Sequence changes in a minibinder against a Kiloniella HPt domain

The target is an HPt domain-containing protein from Kiloniella.

Target sequence: MSNEVGEETIPFLVEQFRTDLRTHLAGVLDAARVHDVQELERESHTLKSVSGTFGALRLQERMRLINEACRRGEHEPAFKLVADVGDIGSLTMKAYQDN

Starting binder: SNEEEIILDTIDPIIYVIKENLFQIDKNIKKAGKTSPADSKILETLLSTVLELKKITKELKKVTKSPSNLDVINAYLRLLNILESIIKKFQKV

In silico complex, binder last:
């Protein structure tokens, strides 16, 4: 019968995944925009893990590389790696979208 | 710490597998109008796994000082709570 009222469903799960990805993707982009290396390290680490739970392996690998660069003090390489993250993020969101 | 990250890196693909199983079971329920006995057994395993991951993640939270690891931990707990709720719903269909 009806099972949508006040219950968690697959569309709700997908939207929570997308919300988590969107939040930390924005965090990565904002950290790079203001050159905040500490926040870039933090947000890339979180997004790497959240991407894995979503199965977004391309995004996960890019976040892993950015995070490693931050940890090694390779700040300009880390910021260069962010350059196309908006595009990768958009493709990731499109591939797993359900609203 | 590195040990915390290793544990967290082990958990993320397990959450992905649980999600994929729930996607498939949802499709099966939509076709049949109910949860099959085979899927009911899978749901029992998925629930046990989610509860164990919640336990591990909560214990890790108690000893974790890294803000970035705490962010991951909190994201995992949020997802695990949602997965638990869906599993329990599917068990009732």
């Amino acid at each position: 019968m009806s099972n949508e009222v006040g219950e968690e469903t697959i569309p709700f799960l997908v939207e929570q995944f997308r919300t988590d990805l969107r939040t930390h993707l924005a965090g990565v982009l904002d950290a790079a925009r203001v050159h905040d290396v500490q926040e870039l390290e933090r947000e890339s680490h979180t997004l790497k893990s959240v991407s894995g739970t979503f199965g977004a392996l391309r995004l996960q690998e890019r976040m892993r590389l950015i995070n490693e660069a931050c940890r090694r003090g390779e700040h300009e390489p880390a910021f260069k790696l962010v350059a196309d993250v908006g595009d990768i993020g958009s493709l990731t969101m499109k591939a797993y979208q359900d609203n | 710490s590195n040990e915390e990250e290793i544990i967290l890196d082990t958990i993320d693909p397990i959450i992905y597998v649980i999600k994929e199983n729930l996607f498939q079971i949802d499709k099966n329920i939509k076709k049949a109008g109910k949860t099959s006995p085979a899927d009911s057994k899978i749901l029992e395993t998925l629930l046990s796994t989610v509860l164990e991951l919640k336990k591990i993640t909560k214990e890790l939270k108690k000893v974790t000082k890294s803000p970035s690891n705490l962010d991951v931990i909190n994201a995992y707990l949020r997802l695990l709570n949602i997965l638990e709720s869906i599993i329990k719903k599917f068990q009732k269909v």

All structures here are computed, and the effect of each change is inferred from the predicted interface rather than measured.

The first mutant changes the binder's aspartate 26 to asparagine in helix 1 and tyrosine 76 to arginine in helix 3. Asp26 rests against target Ile10, and Tyr76 against target Ser49 and Thr53. Predicted binding is far weaker than for the starting design, which remains the baseline. Asn26 keeps its contact, while Arg76 trades packing for a hydrogen bond to Ser49. A positive charge may suit this uncharged patch poorly, though the changes are not separated.

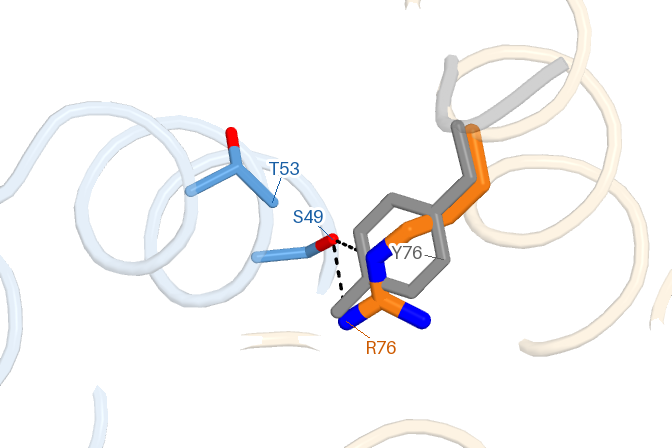
Tyrosine 76 to arginine near target Ser49 and Thr53, with the old side chain gray, the new one orange and target residues blue. Only one of the repeated predictions is pictured each time, with dashes for its possible hydrogen bonds; only those that persist from model to model count as bonds in the text.

Next come aspartate 12 to serine in helix 1 and isoleucine 82 to arginine in helix 3. Asp12 touches target Gly52 and hydrogen-bonds to Gln60; Ile82 lies among target Glu8, Phe12, Leu13 and Gln16. Against the baseline, modelled binding is judged worse. Ser12 bonds to the target backbone at Ser49 and Thr53, and Arg82 retains only Phe12 and Leu13, hydrophobic partners that probably prefer isoleucine.

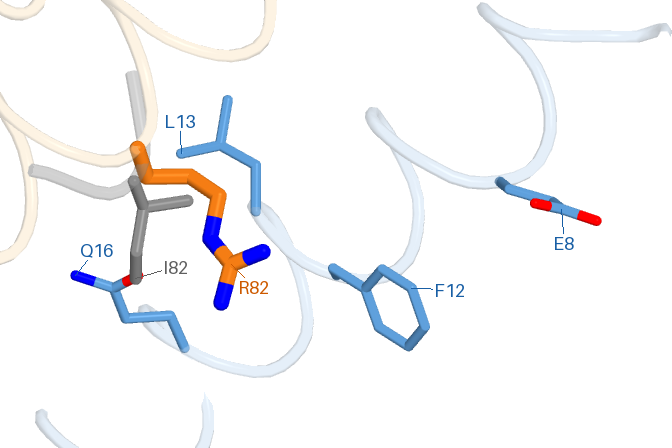
Isoleucine 82 to arginine beside target Glu8, Phe12, Leu13 and Gln16.

Threonine 45 to valine in helix 2 is paired with alanine 75 to phenylalanine in helix 3. Thr45 has no consistent target contact, and Ala75 just grazes target Val50. This mutant is predicted to bind more avidly and becomes the baseline. Val45 stays out of contact, whereas Phe75 reaches target Asp20, Val50 and Thr53, plausibly filling space that alanine leaves empty.

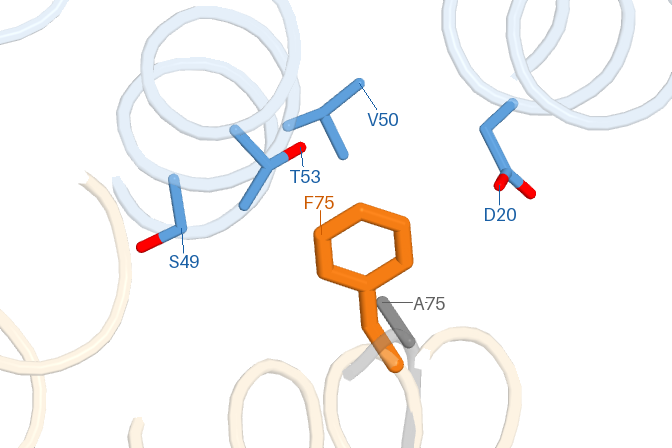
Alanine 75 to phenylalanine among target Asp20, Ser49, Val50 and Thr53.

On that background, isoleucine 15 goes to histidine in helix 1 and isoleucine 86 to threonine in helix 3. Ile15 contacts target Thr53, and Ile86 target Thr9, Ile10 and Leu13. The prediction suggests much poorer binding. The binder cannot be placed reliably, so new contacts are unknown, but making both hydrophobic side chains more polar is a likely cost.

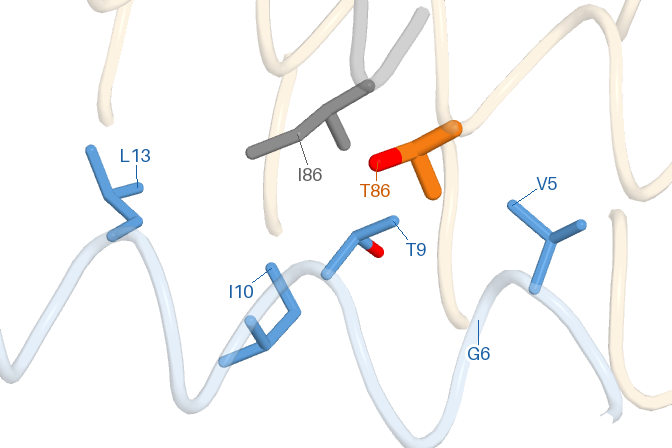
Isoleucine 86 to threonine, overlaid on the baseline pose near target Thr9, Ile10 and Leu13.

Another mutant returns phenylalanine 75 to alanine and changes isoleucine 82 to phenylalanine. Phe75 covers target Asp20, Val50 and Thr53, and Ile82 meets target Phe12, Leu13 and Gln16. In the model it seems to bind far less strongly than the baseline, with no dependable binding geometry. Removing one ring presumably reopens a gap, and the added ring may be too bulky.

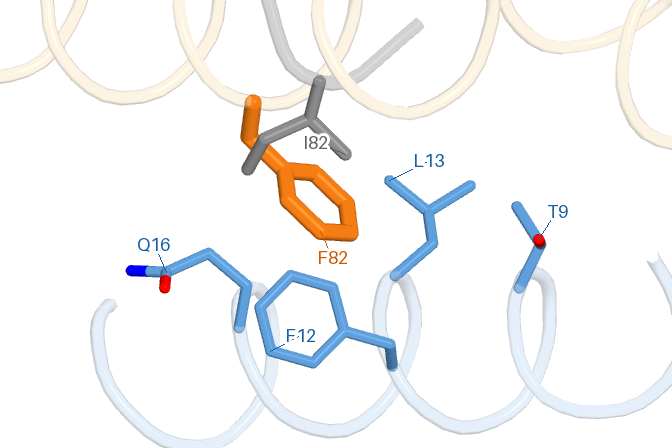
Isoleucine 82 to phenylalanine near target Thr9, Phe12, Leu13 and Gln16.

Phenylalanine 75 to arginine comes with leucine 79 to serine, one turn along helix 3. Both original residues touch target Thr53, and Leu79 also meets target Phe54. Computed binding is judged far worse, and the docking is uncertain. Polar replacements probably strip the hydrophobic surface from this stretch of helix.

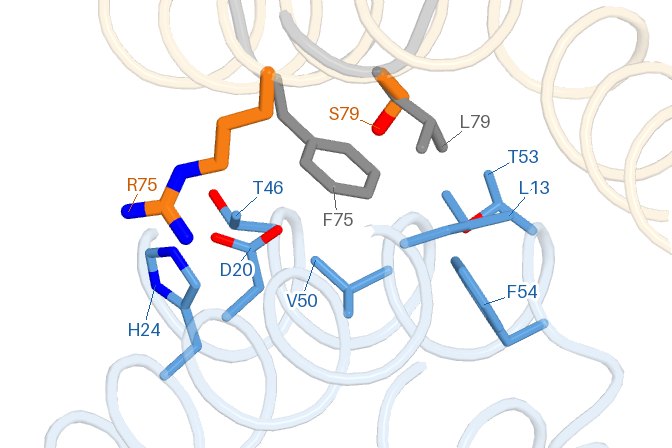
Phenylalanine 75 to arginine and leucine 79 to serine, overlaid on the baseline pose near target Asp20, Val50, Thr53 and Phe54.

Now aspartate 26 goes to leucine and isoleucine 86 to aspartate. Both originals lean on target Ile10, with Ile86 also against Thr9 and Leu13. The mutant is expected to bind much less avidly than the baseline. Leu26 touches target Gly6 and Ile10, but Asp86 keeps only Thr9, and binder Leu83 loses target Leu13. A carboxylate facing that hydrophobic patch is the likelier problem.

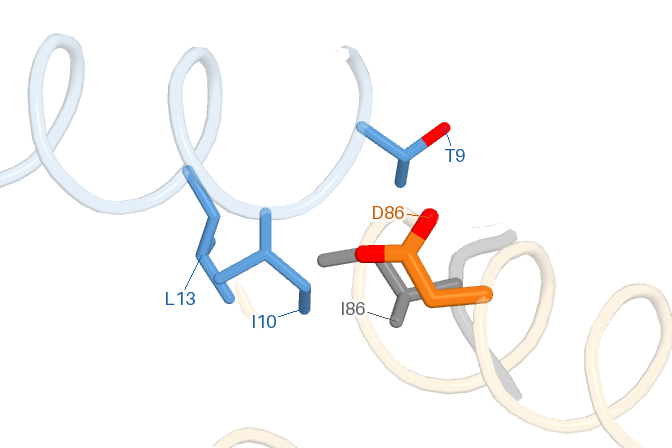
Isoleucine 86 to aspartate beside target Thr9, Ile10 and Leu13.

In helix 1, leucine 22 to phenylalanine joins lysine 30 to phenylalanine. Leu22 only brushes target Ile10, and Lys30 has no lasting partner. Modelling suggests essentially unchanged binding, and neither is kept. Phe22 reaches target Ile10 and Leu13, and Phe30 target Asn3, but binder Ile82 loses Leu13, so packing may simply be redistributed.

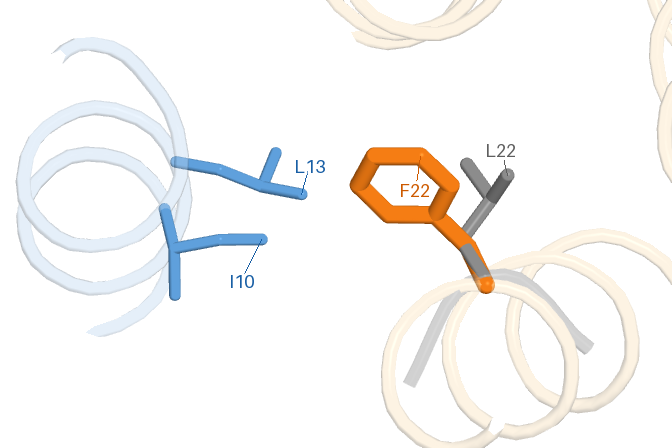
Leucine 22 to phenylalanine near target Ile10 and Leu13.

Toward opposite ends of helix 3, aspartate 71 goes to lysine and lysine 89 to tyrosine. Asp71 forms a salt bridge with target Arg42, and Lys89 touches target Val5. Predicted binding appears far weaker than the baseline's, and no trustworthy complex emerges. Turning attraction to Arg42 into repulsion is a natural explanation, though the tyrosine could contribute.

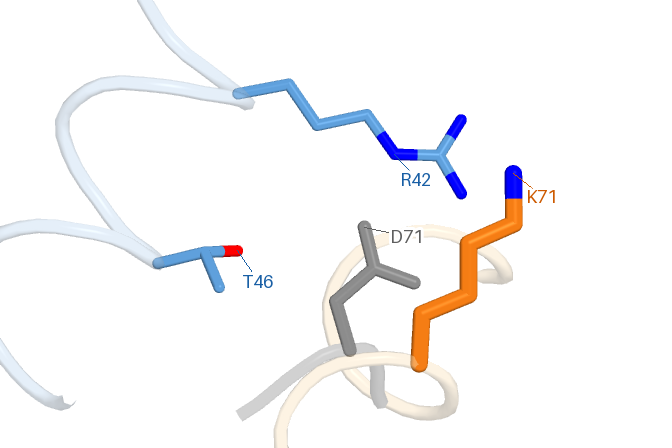
Aspartate 71 to lysine, overlaid on the baseline pose near target Arg42 and Thr46.

Tyrosine 16 to phenylalanine in helix 1 accompanies phenylalanine 90 to glutamine in helix 3. Tyr16 lies across target Thr53, Phe54 and Gly55, and Phe90 against target Ile10. Modelled binding is judged equivalent, and the baseline stands. Phe16 keeps the same partners while Gln90 scarcely reaches Ile10, suggesting that both the hydroxyl at 16 and the ring at 90 are dispensable.

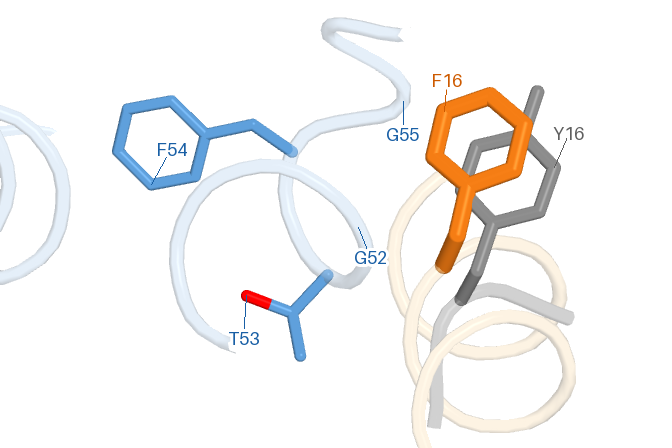
Tyrosine 16 to phenylalanine over target Gly52, Thr53, Phe54 and Gly55.

The next changes are isoleucine 15 to tyrosine and isoleucine 86 to phenylalanine. The first isoleucine faces target Thr53, the second target Thr9, Ile10 and Leu13. The mutant is predicted to bind far less avidly, with its position on the target unresolved. Aromatic rings may be too large for one or both sites.

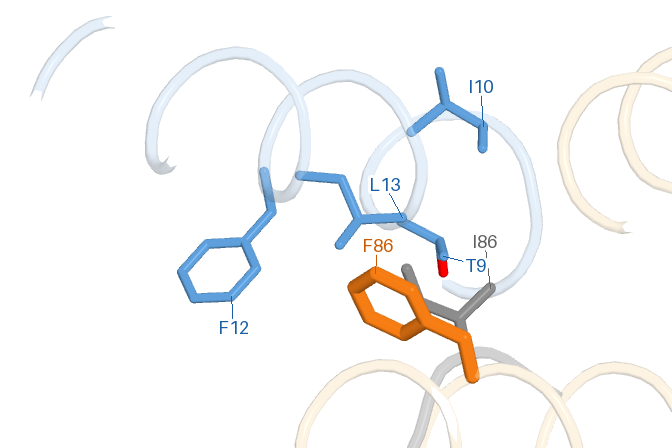
Isoleucine 86 to phenylalanine near target Thr9, Ile10, Phe12 and Leu13.

Lysine 31 to arginine in helix 1 is combined with valine 45 back to threonine. Neither residue regularly contacts the target. The calculation suggests about the same binding, so the baseline keeps Lys31 and Val45. The replacements also stay out of contact. Since undoing the valine appears to cost little, Phe75 probably accounts for the earlier gain.

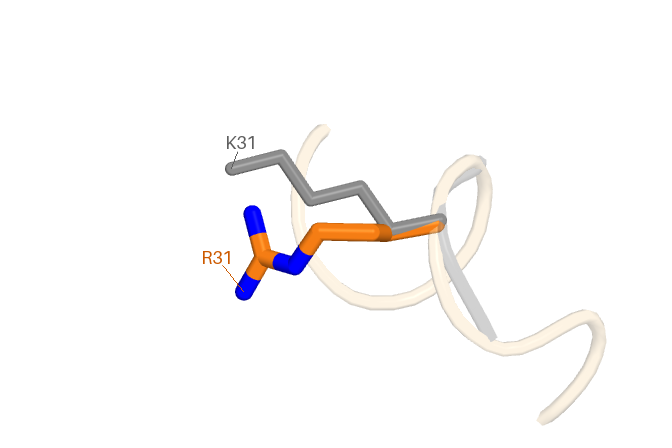
Lysine 31 to arginine, with no target residue close enough to draw.

Then aspartate 71 goes to glycine and phenylalanine 75 to tryptophan. Asp71 pairs with target Arg42, and Phe75 sits on target Asp20, Val50 and Thr53. The modelled mutant seems to bind less strongly than the baseline. Gly71 loses the salt bridge, and Trp75 exchanges Thr53 for target Phe54. The missing charge, a more flexible helix or the larger ring could each be responsible.

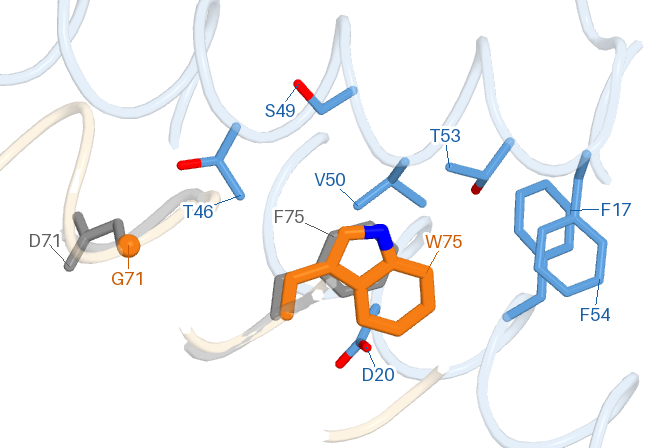
Phenylalanine 75 to tryptophan and aspartate 71 to glycine near target Asp20, Thr46, Val50, Thr53 and Phe54.

Serine 68 to glutamate, early in helix 3, comes with valine 93 to lysine at the binder's C terminus. Ser68 skims target Arg42 and His45; Val93 has no persistent contact. Predicted binding is judged equivalent, and neither is adopted. Lys93 remains free, while Glu68 settles against Arg42 and His45 but nears target Glu41, whose like charge may cancel any benefit.

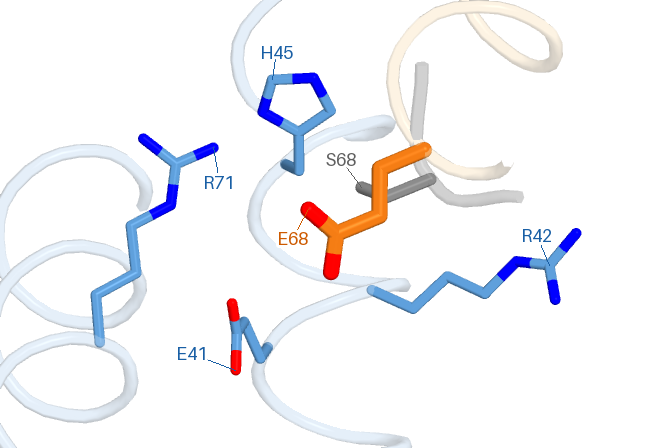
Serine 68 to glutamate among target Glu41, Arg42, His45 and Arg71.

Tyrosine 16 to leucine is tried with lysine 89 to glutamate. Tyr16 covers target Thr53 through Gly55, and Lys89 meets target Val5. The mutant is expected to bind about as well as the baseline, which is retained. Leu16 preserves the tyrosine's contacts, so an aromatic ring seems unnecessary there. Glu89 only brushes target Gly6.

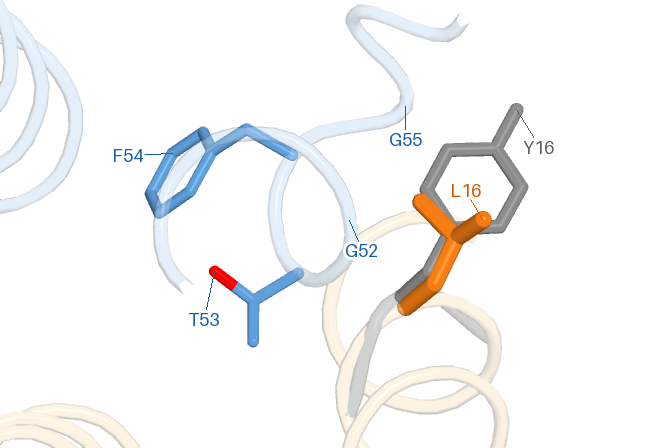
Tyrosine 16 to leucine over target Gly52, Thr53, Phe54 and Gly55.

Isoleucine 15 to arginine is paired with tyrosine 76 to glutamine. Both originals contact target Thr53, and Tyr76 also target Ser49. The prediction points to much poorer binding. Both new side chains hydrogen-bond to Ser49, and binder Phe75 slips off Thr53. Those bonds apparently cannot repay the combined loss of packing around Thr53.

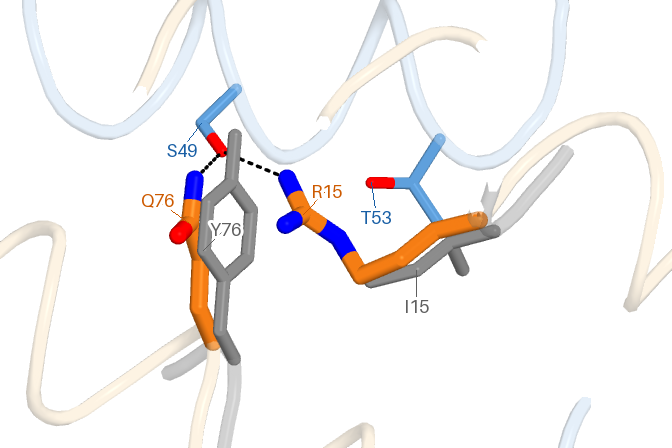
Tyrosine 76 to glutamine and isoleucine 15 to arginine beside target Ser49 and Thr53.

In helix 3, proline 67 goes to arginine and leucine 83 to tyrosine. Pro67 lightly contacts target Arg42, and Leu83 rests on target Leu13. Computed binding seems weaker than the baseline's. Arg67 lies against Arg42, Tyr83 still meets Leu13, and binder Asp12 loses its bond to target Gln60. Repulsion between the arginines or the bulkier tyrosine could explain the decline.

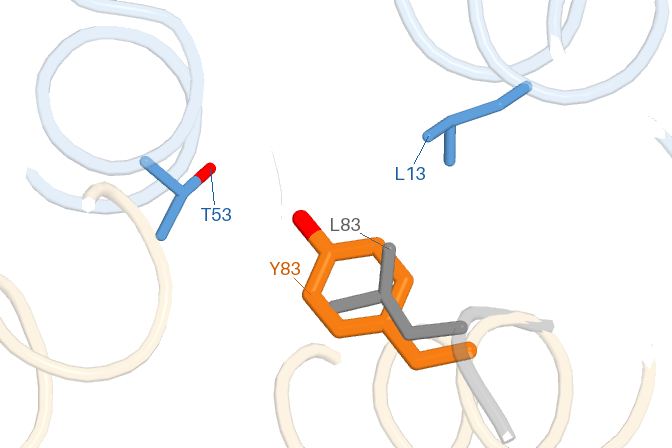
Leucine 83 to tyrosine near target Leu13 and Thr53.

Tyrosine 76 to glutamine now comes with asparagine 81 to serine, also in helix 3. Tyr76 lies against target Ser49 and Thr53, while Asn81 has no regular partner. Predicted binding is judged better, and both changes enter the baseline. Gln76 only grazes Ser49, and Ser81 target Glu8, which hardly explains the gain. Elsewhere, binder Glu5 gains a salt bridge to target Lys48, binder Asp12 leaves target Gly52 and Gln60 to hydrogen-bond with Ser49, and binder Asn69 loses its bond to target His45. Removing the ring may let helix 1 sit more favorably. The result also points to Arg15 as the likelier liability in the earlier Gln76 mutant.

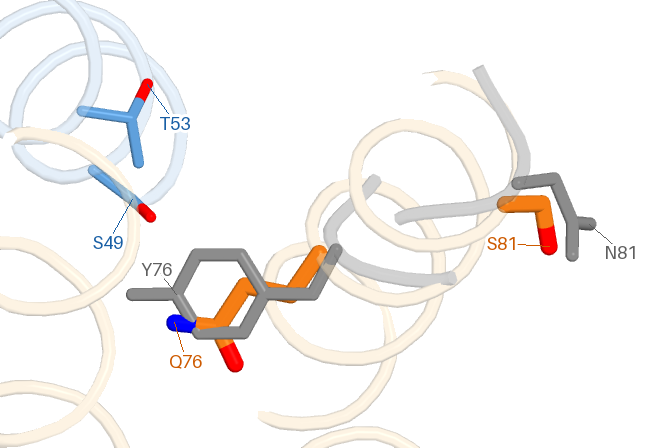
Tyrosine 76 to glutamine and asparagine 81 to serine, with target Ser49 and Thr53.

The best design overall carries threonine 45 to valine, alanine 75 to phenylalanine, tyrosine 76 to glutamine and asparagine 81 to serine. It is predicted to bind far better than the start, with a confidently modelled interface.

Final binder: SNEEEIILDTIDPIIYVIKENLFQIDKNIKKAGKTSPADSKILEVLLSTVLELKKITKELKKVTKSPSNLDVINFQLRLLSILESIIKKFQKV

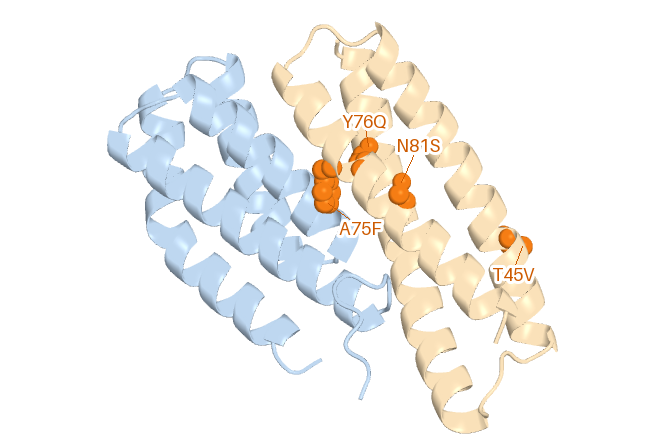
The final complex, with the target pale blue, the binder pale orange and side chains that differ from the start as orange spheres.

The predictions favor a binder whose helices 1 and 3 present closely fitted hydrophobic side chains to two target patches. Around target Val50, Thr53 and Phe54, they favor phenylalanine at binder position 75 alongside Ile15 and Leu79, with tyrosine, phenylalanine or leucine at 16. Around target Ile10, Phe12 and Leu13, they favor keeping the binder's aliphatic Ile82, Leu83 and Ile86. Glutamine at 76 is favored with serine at 81, though their shares are unknown.

Complementary charges flank this packing. Binder Asp71 pairs with target Arg42, and at positions never varied, binder Glu5 and Asp9 pair with target Lys48, and binder Arg78 with target Asp20. Because the changes come in pairs, individual blame is tentative, but the predictions argue against polar or aromatic residues at 15 and 86, arginine or larger rings along the Leu13 patch, arginine at 75 or 76, serine at 79, and positive charge facing target Arg42.